Mutating a minibinder against a phage head-tail adapter protein

The target was a phage head-tail adapter protein, or possibly one domain of it: MRLLAGLFEGVESETPYGGRAVSWNALGSVWLKPGPRHRREKSEPGGARTSETMAAEARADPRLTEDRVLRFGGADWRIRSAETVGGIAILTLERTT

The starting minibinder was: SRAERAEIAKRALAPVLRELKRKAAAGEYDDEYEELKEEFRDGVEYFIENGFYKELEDVLENN

Predicted starting complex, target first:
């Protein structure tokens, strides 16, 4: 079973004020096969933090590169790693929202 | 909106169907063909689960 994810990349630009801004460009959609999720709670200075990762697969797609973002299920998932094996993109995703 | 999600889904499924048909016409029944079939099947399921029946028909008729 696949879900429909939006694919985005961050684009840096220089503002008229000399600072830097990041805008998120939509690159299209991906039919994503979600895999196992792993949720960890970490105790750190400033309180407990939750870290969530997910394995996922899609048909091989050169747009699927590290640090790009897949949006689905009401959340954003950063591509932490992408490897193509036999026409399949094998992804590790990290939740950012 | 629901209408926007349906349009996005149509745009996402159409290329899958076109490539599937291209490979079938070329006789390319390889592992990639099997993956495209699975992707297409799952995509059709997405339309059905979301009630995008007319939009699915549009994709099938126009691609």
């Amino acid at each position: 079973m696949r879900l429909l994810a939006g694919l985005f990349e961050g684009v840096e630009s220089e503002t008229p004020y000399g600072g830097r801004a990041v805008s998120w460009n939509a690159l299209g959609s991906v039919w994503l096969k979600p895999g196992p999720r792993h949720r960890r709670e970490k105790s750190e200075p400033g309180g407990a933090r939750t870290s969530e990762t997910m394995a996922a697969e899609a048909r091989a797609d050169p747009r699927l590169t590290e640090d790009r973002v897949l949006r689905f299920g009401g959340a954003d998932w950063r591509i932490r790693s992408a490897e193509t094996v036999g026409g399949i993109a094998i992804l590790t995703l990290e939740r950012t929202t | 909106s629901r209408a926007e999600r349906a349009e996005i889904a149509k745009r996402a499924l159409a290329p899958v169907l076109r490539e599937l048909k291209r490979k079938a016409a070329a006789g390319e029944y390889d592992d990639e063909y099997e993956e495209l079939k699975e992707e297409f099947r799952d995509g059709v399921e997405y339309f059905i689960e979301n009630g995008f029946y007319k939009e699915l028909e549009d994709v099938l008729e126009n691609n």

Every structure and binding outcome described here was predicted, and nothing was measured.

The first mutant carried R5E. Arg5, in the binder's first helix, had no lasting contact with the target. Predicted binding after R5E was better than that of the starting design. Glu5 made no lasting contact either, so the interface did not explain the gain, though a more negative binder may suit a site rich in basic residues. This mutant became the template.

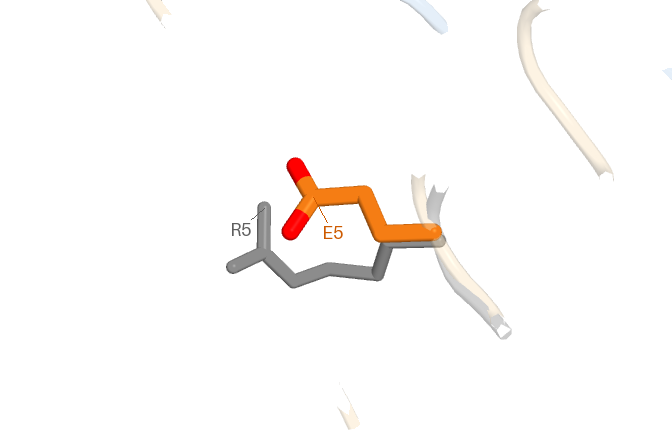
Close-up of R5E with no target residue near enough to draw; in the close-ups the old side chain is gray, the new one orange and target residues blue. Each close-up shows one of several predicted models, with close polar atoms joined by dashes; the text goes by what most predictions agree on, which may be fewer bonds.

L13F changed a first-helix leucine that lay against the target's Trp31. My read of the prediction was a probable large loss in affinity. The mutant could not be placed on the target with confidence. A rigid phenyl ring may not fit the space that leucine filled beside the tryptophan. The template kept Leu13.

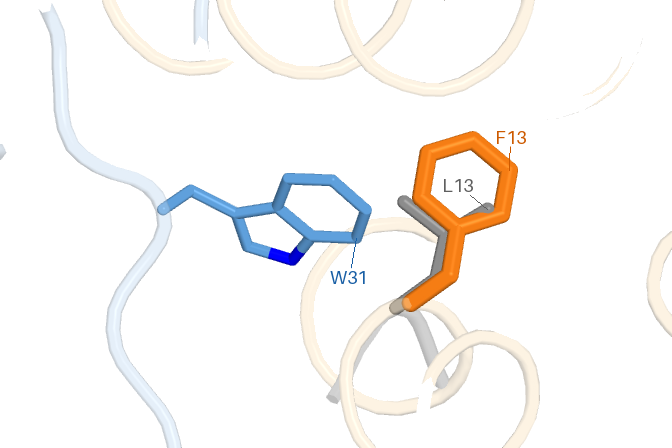
L13F beside the target's Trp31.

E35L fell in the second helix, where Glu35 formed a salt bridge with the target's Arg2 and touched its Arg59 and Ile88. The modelled complex was likely tighter than with the template. Leu35 gave up both arginines and settled against the target's Gly87 and Ile88. Covering this nonpolar patch was apparently worth more than the salt bridge, perhaps because other binder carboxylates still engaged Arg2. E35L joined R5E in the template.

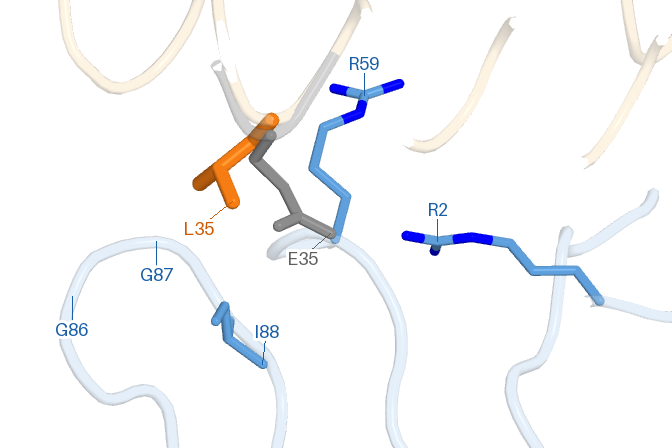
E35L with the target's Arg2, Arg59, Gly86, Gly87 and Ile88.

L13M returned to the leucine resting on the target's Trp31. After this mutation, the binder was predicted to bind more loosely. Met13 still reached Trp31, but the neighboring Ala12 lost touch with the target's Leu4. Together with L13F, this suggested that leucine's compact, branched shape mattered, and that hydrophobicity alone was not enough. Leu13 stayed.

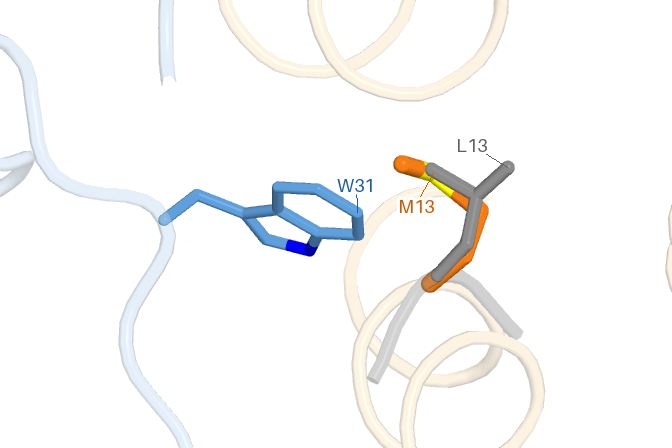
L13M beside the target's Trp31.

Y46R replaced a second-helix tyrosine that lay across the target's Leu3, Leu4 and Trp31. This binder was expected to hold the target far less tightly than the template. No reliable bound arrangement emerged. Arginine probably could not match the ring's broad cover of this hydrophobic surface, and it brought a positive charge to an already basic site. The mutation was dropped.

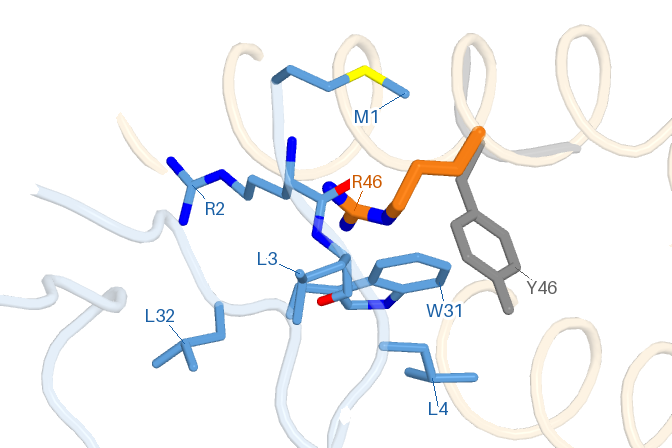
Y46R overlaid on the template's pose, with target residues including Leu3, Leu4 and Trp31.

A12R altered a first-helix alanine that touched the target's Leu4 and Trp31 and hydrogen-bonded to Trp31 through its backbone. Predicted binding was far worse than that of the template, and the mutant's position on the target was uncertain. A backbone hydrogen bond requires the helix to come close, which likely leaves no room for a long side chain. The template retained Ala12.

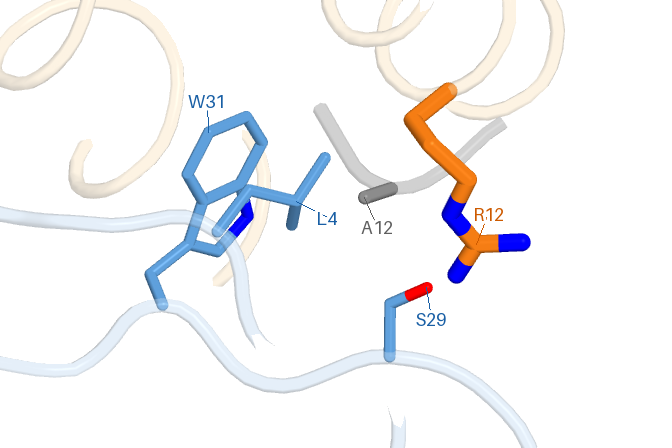
A12R with the target's Leu4, Ser29 and Trp31.

G43L added a side chain in the second helix, where Gly43 only grazed the target's Trp31. I read the computed result as a probable steep drop in affinity. It offered no trustworthy complex to inspect. Glycine is usually a poor helix former, but here its lack of a side chain probably made room for the tryptophan. Gly43 was kept.

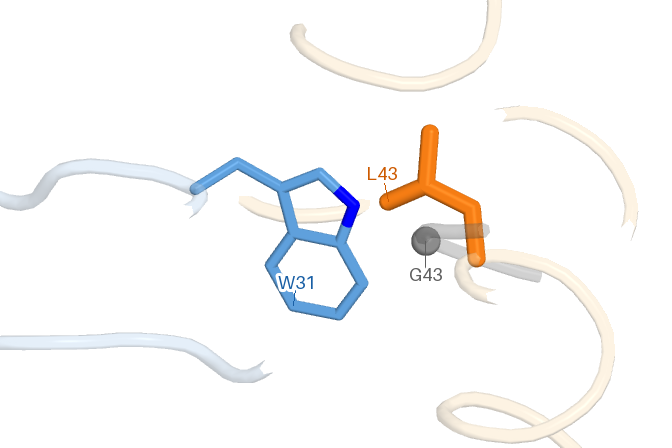
G43L beside the target's Trp31.

E45A shortened a second-helix glutamate that leaned on the target's Met1. The predicted complex was likely no different in strength from the template's. Ala45 still touched Met1, which suggested that this contact needed only the base of the side chain and not its charge. The template was left unchanged.

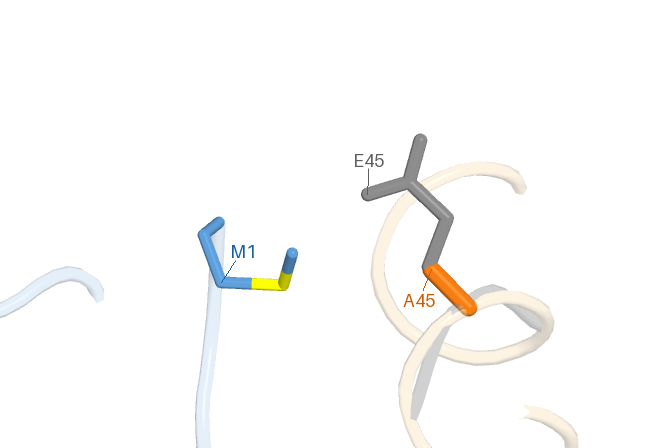
E45A beside the target's Met1.

Y46I put another residue in place of the tyrosine spanning the target's Leu3, Leu4 and Trp31. The binder was then predicted to bind much more loosely. Ile46 reached only Trp31. Elsewhere, the binder's Leu35, Glu39 and Phe47 lost their packing against the target's Gly87, Arg59 and Trp31, respectively, although its Asp42 gained a hydrogen bond to the backbone of the target's Arg2. As with Y46R, the likely problem was the missing ring, whose reach even a hydrophobic replacement did not supply. Tyr46 remained.

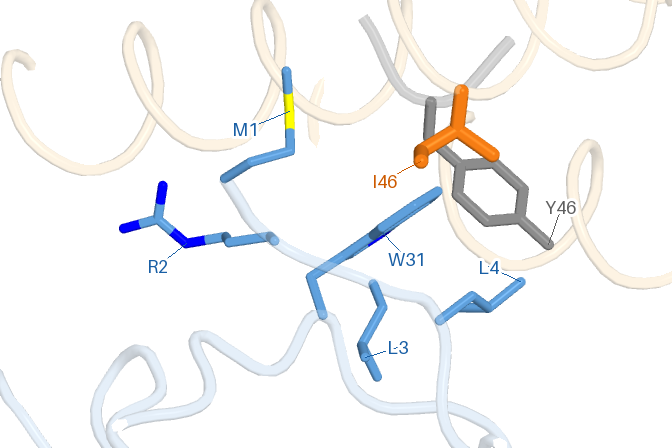
Y46I with the target's Met1, Arg2, Leu3, Leu4 and Trp31.

E39N changed a second-helix glutamate that lay against the target's Arg2, Trp31 and Arg59 and formed a salt bridge with Arg59. Following this mutation, the binder was expected to grip the target far less tightly. The prediction gave no dependable binding mode. Asparagine is shorter and neutral, so it probably lost both the ion pair and the reach to lie along these side chains. The mutation was not carried forward.

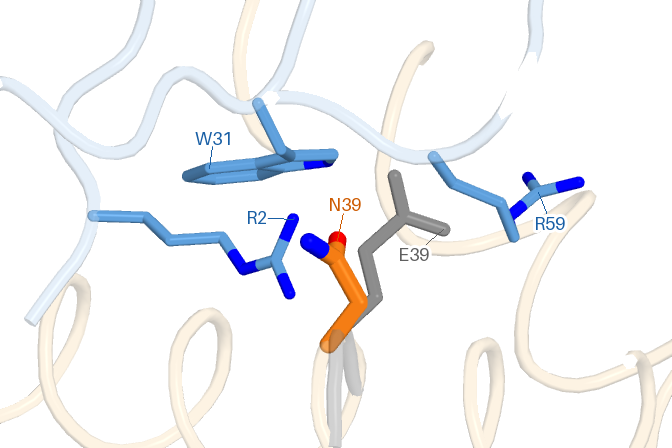
E39N overlaid on the template's pose, with the target's Arg2, Trp31 and Arg59.

E38D shortened the neighboring glutamate, which formed salt bridges with the target's Arg2 and Lys33. Predicted binding was on par with that of the template. Asp38 preserved both pairings, presumably because the long, flexible basic partners could adjust to a shorter acid. The template kept Glu38.

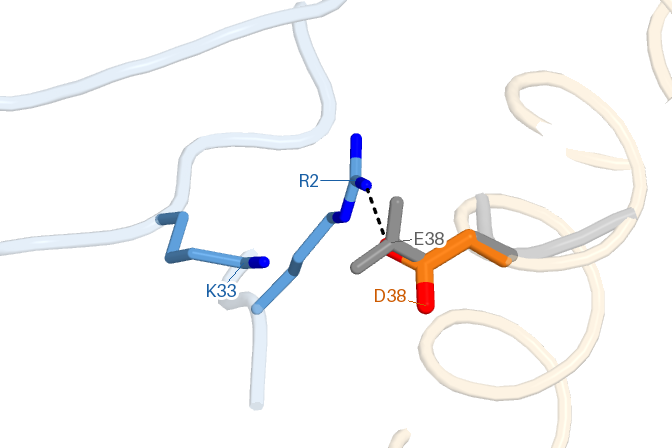
E38D with the target's Arg2 and Lys33.

L36V trimmed a second-helix leucine in contact with the target's Arg59. My read of this prediction was that there was probably no real difference in affinity. Val36 still met Arg59, so a smaller aliphatic side chain seemed sufficient there. Leu36 stayed in the template.

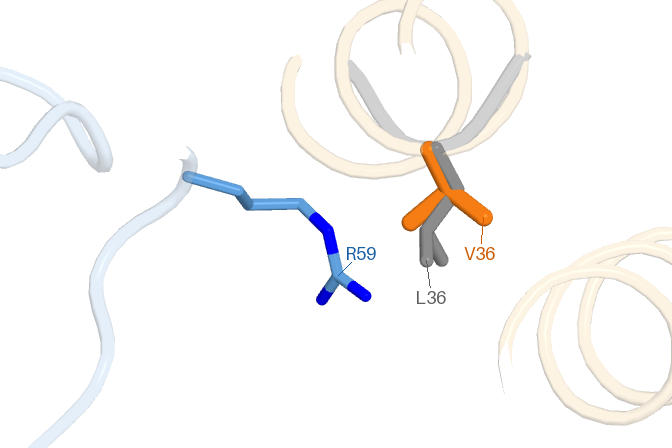
L36V beside the target's Arg59.

D42N replaced a second-helix aspartate that touched the target's Met1 and Arg2 and made a salt bridge with Arg2. The modelled complex was likely far looser than with the template, and the binder could not be positioned reliably. Since asparagine is nearly the same size and shape as aspartate, the lost negative charge was the most plausible cause. Asp42 was retained.

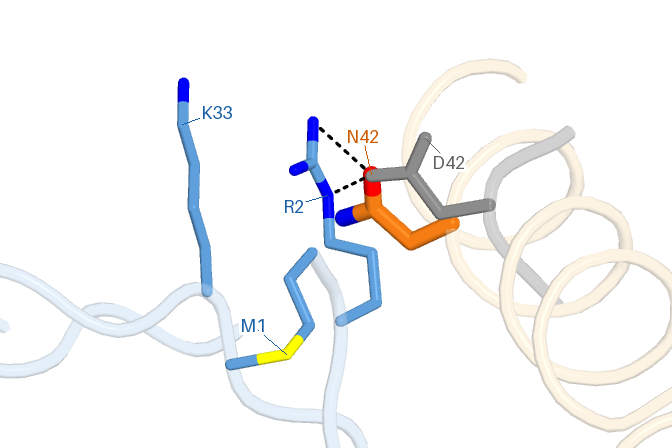
D42N with the target's Met1, Arg2 and Lys33.

R18D reversed the charge of a first-helix arginine that had no persistent contact with the target. The binder was predicted to bind much as before. Asp18 also stayed clear of the target. Set beside R5E, this suggested that extra negative charge away from the interface does not help everywhere. The template did not change.

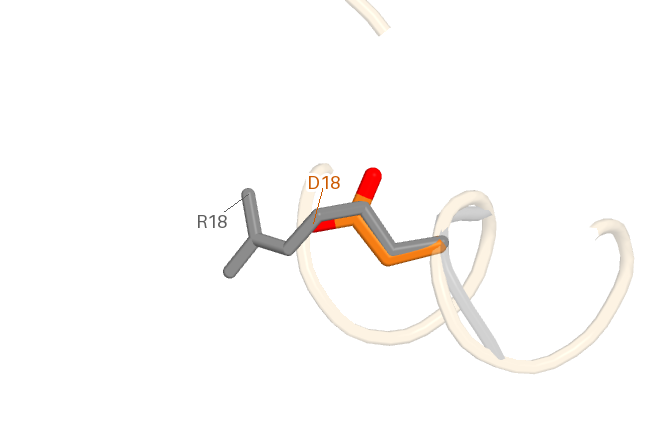
R18D, with no target residue near enough to draw.

E39Y revisited the glutamate that touched the target's Arg2 and Trp31 and paired with its Arg59. This binder was expected to bind the target much less tightly than the template. Tyr39 lay against Trp31 and hydrogen-bonded to the backbone of the target's Ser29, and the binder shifted. The binder's Glu38 took up a salt bridge with Arg59 and its Asp42 met Trp31. However, Ala12 lost its backbone hydrogen bond to Trp31, and Leu35 left the target's Gly87 and Ile88. Taken with E39N, this suggested that a long acidic side chain at 39 held the binder in register, and that the new contacts did not make up for its loss. Glu39 stayed.

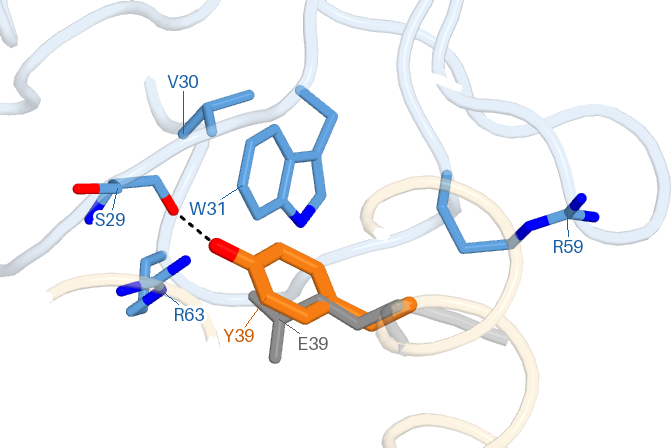
E39Y with the template overlaid on the mutant's pose, showing the target's Ser29, Val30, Trp31, Arg59 and Arg63.

A12W placed an indole on the alanine that touched the target's Leu4 and made a backbone hydrogen bond to its Trp31. Predicted binding was far worse than that of the template, with no convincing bound structure. Tryptophan and arginine differ in chemistry but are both large, so crowding was the simplest explanation for both results. The mutation was discarded.

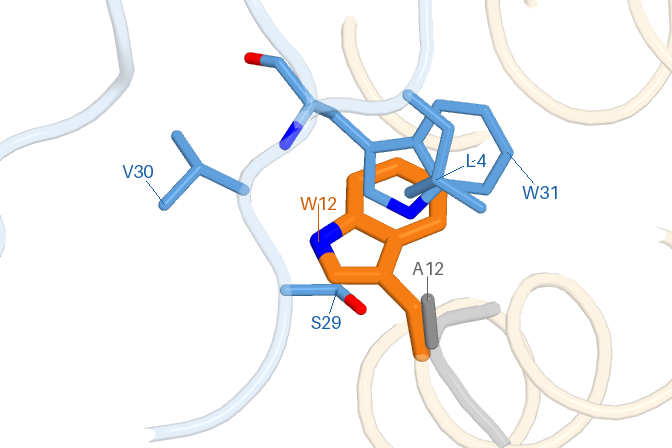
A12W overlaid on the template's pose, with the target's Leu4, Ser29, Val30 and Trp31.

The best design overall carried R5E and E35L. It had a confidently modelled interface and was predicted to bind far better than the starting design.

Its sequence was: SRAEEAEIAKRALAPVLRELKRKAAAGEYDDEYELLKEEFRDGVEYFIENGFYKELEDVLENN

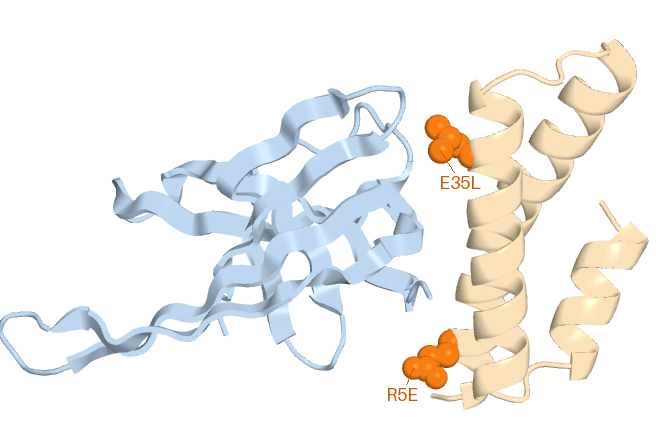
The final complex, with the target in pale blue, the binder in pale orange and the R5E and E35L side chains as orange spheres.

The predictions favored a close fit around the target's Trp31, on its strand surface. On the binder, that meant small residues at Ala12 and Gly43, leucine at 13, and the ring of Tyr46 reaching across to the target's Leu3 and Leu4. The binder's Phe47 also touched Trp31 but was never varied. Bulk at 12 or 43, phenylalanine or methionine at 13, and arginine or isoleucine at 46 were all disfavored.

The predictions also favored acids facing the target's basic residues, above all Glu39 against Arg59 and Asp42 against Arg2, where every neutral replacement tried was predicted to be very costly. Either acid served at binder position 38, while position 35 did better with a leucine covering the target's Gly87 and Ile88. Positions 36 and 45 tolerated smaller side chains and 18 tolerated a charge reversal. Glu5 was preferred, for reasons the contacts did not reveal.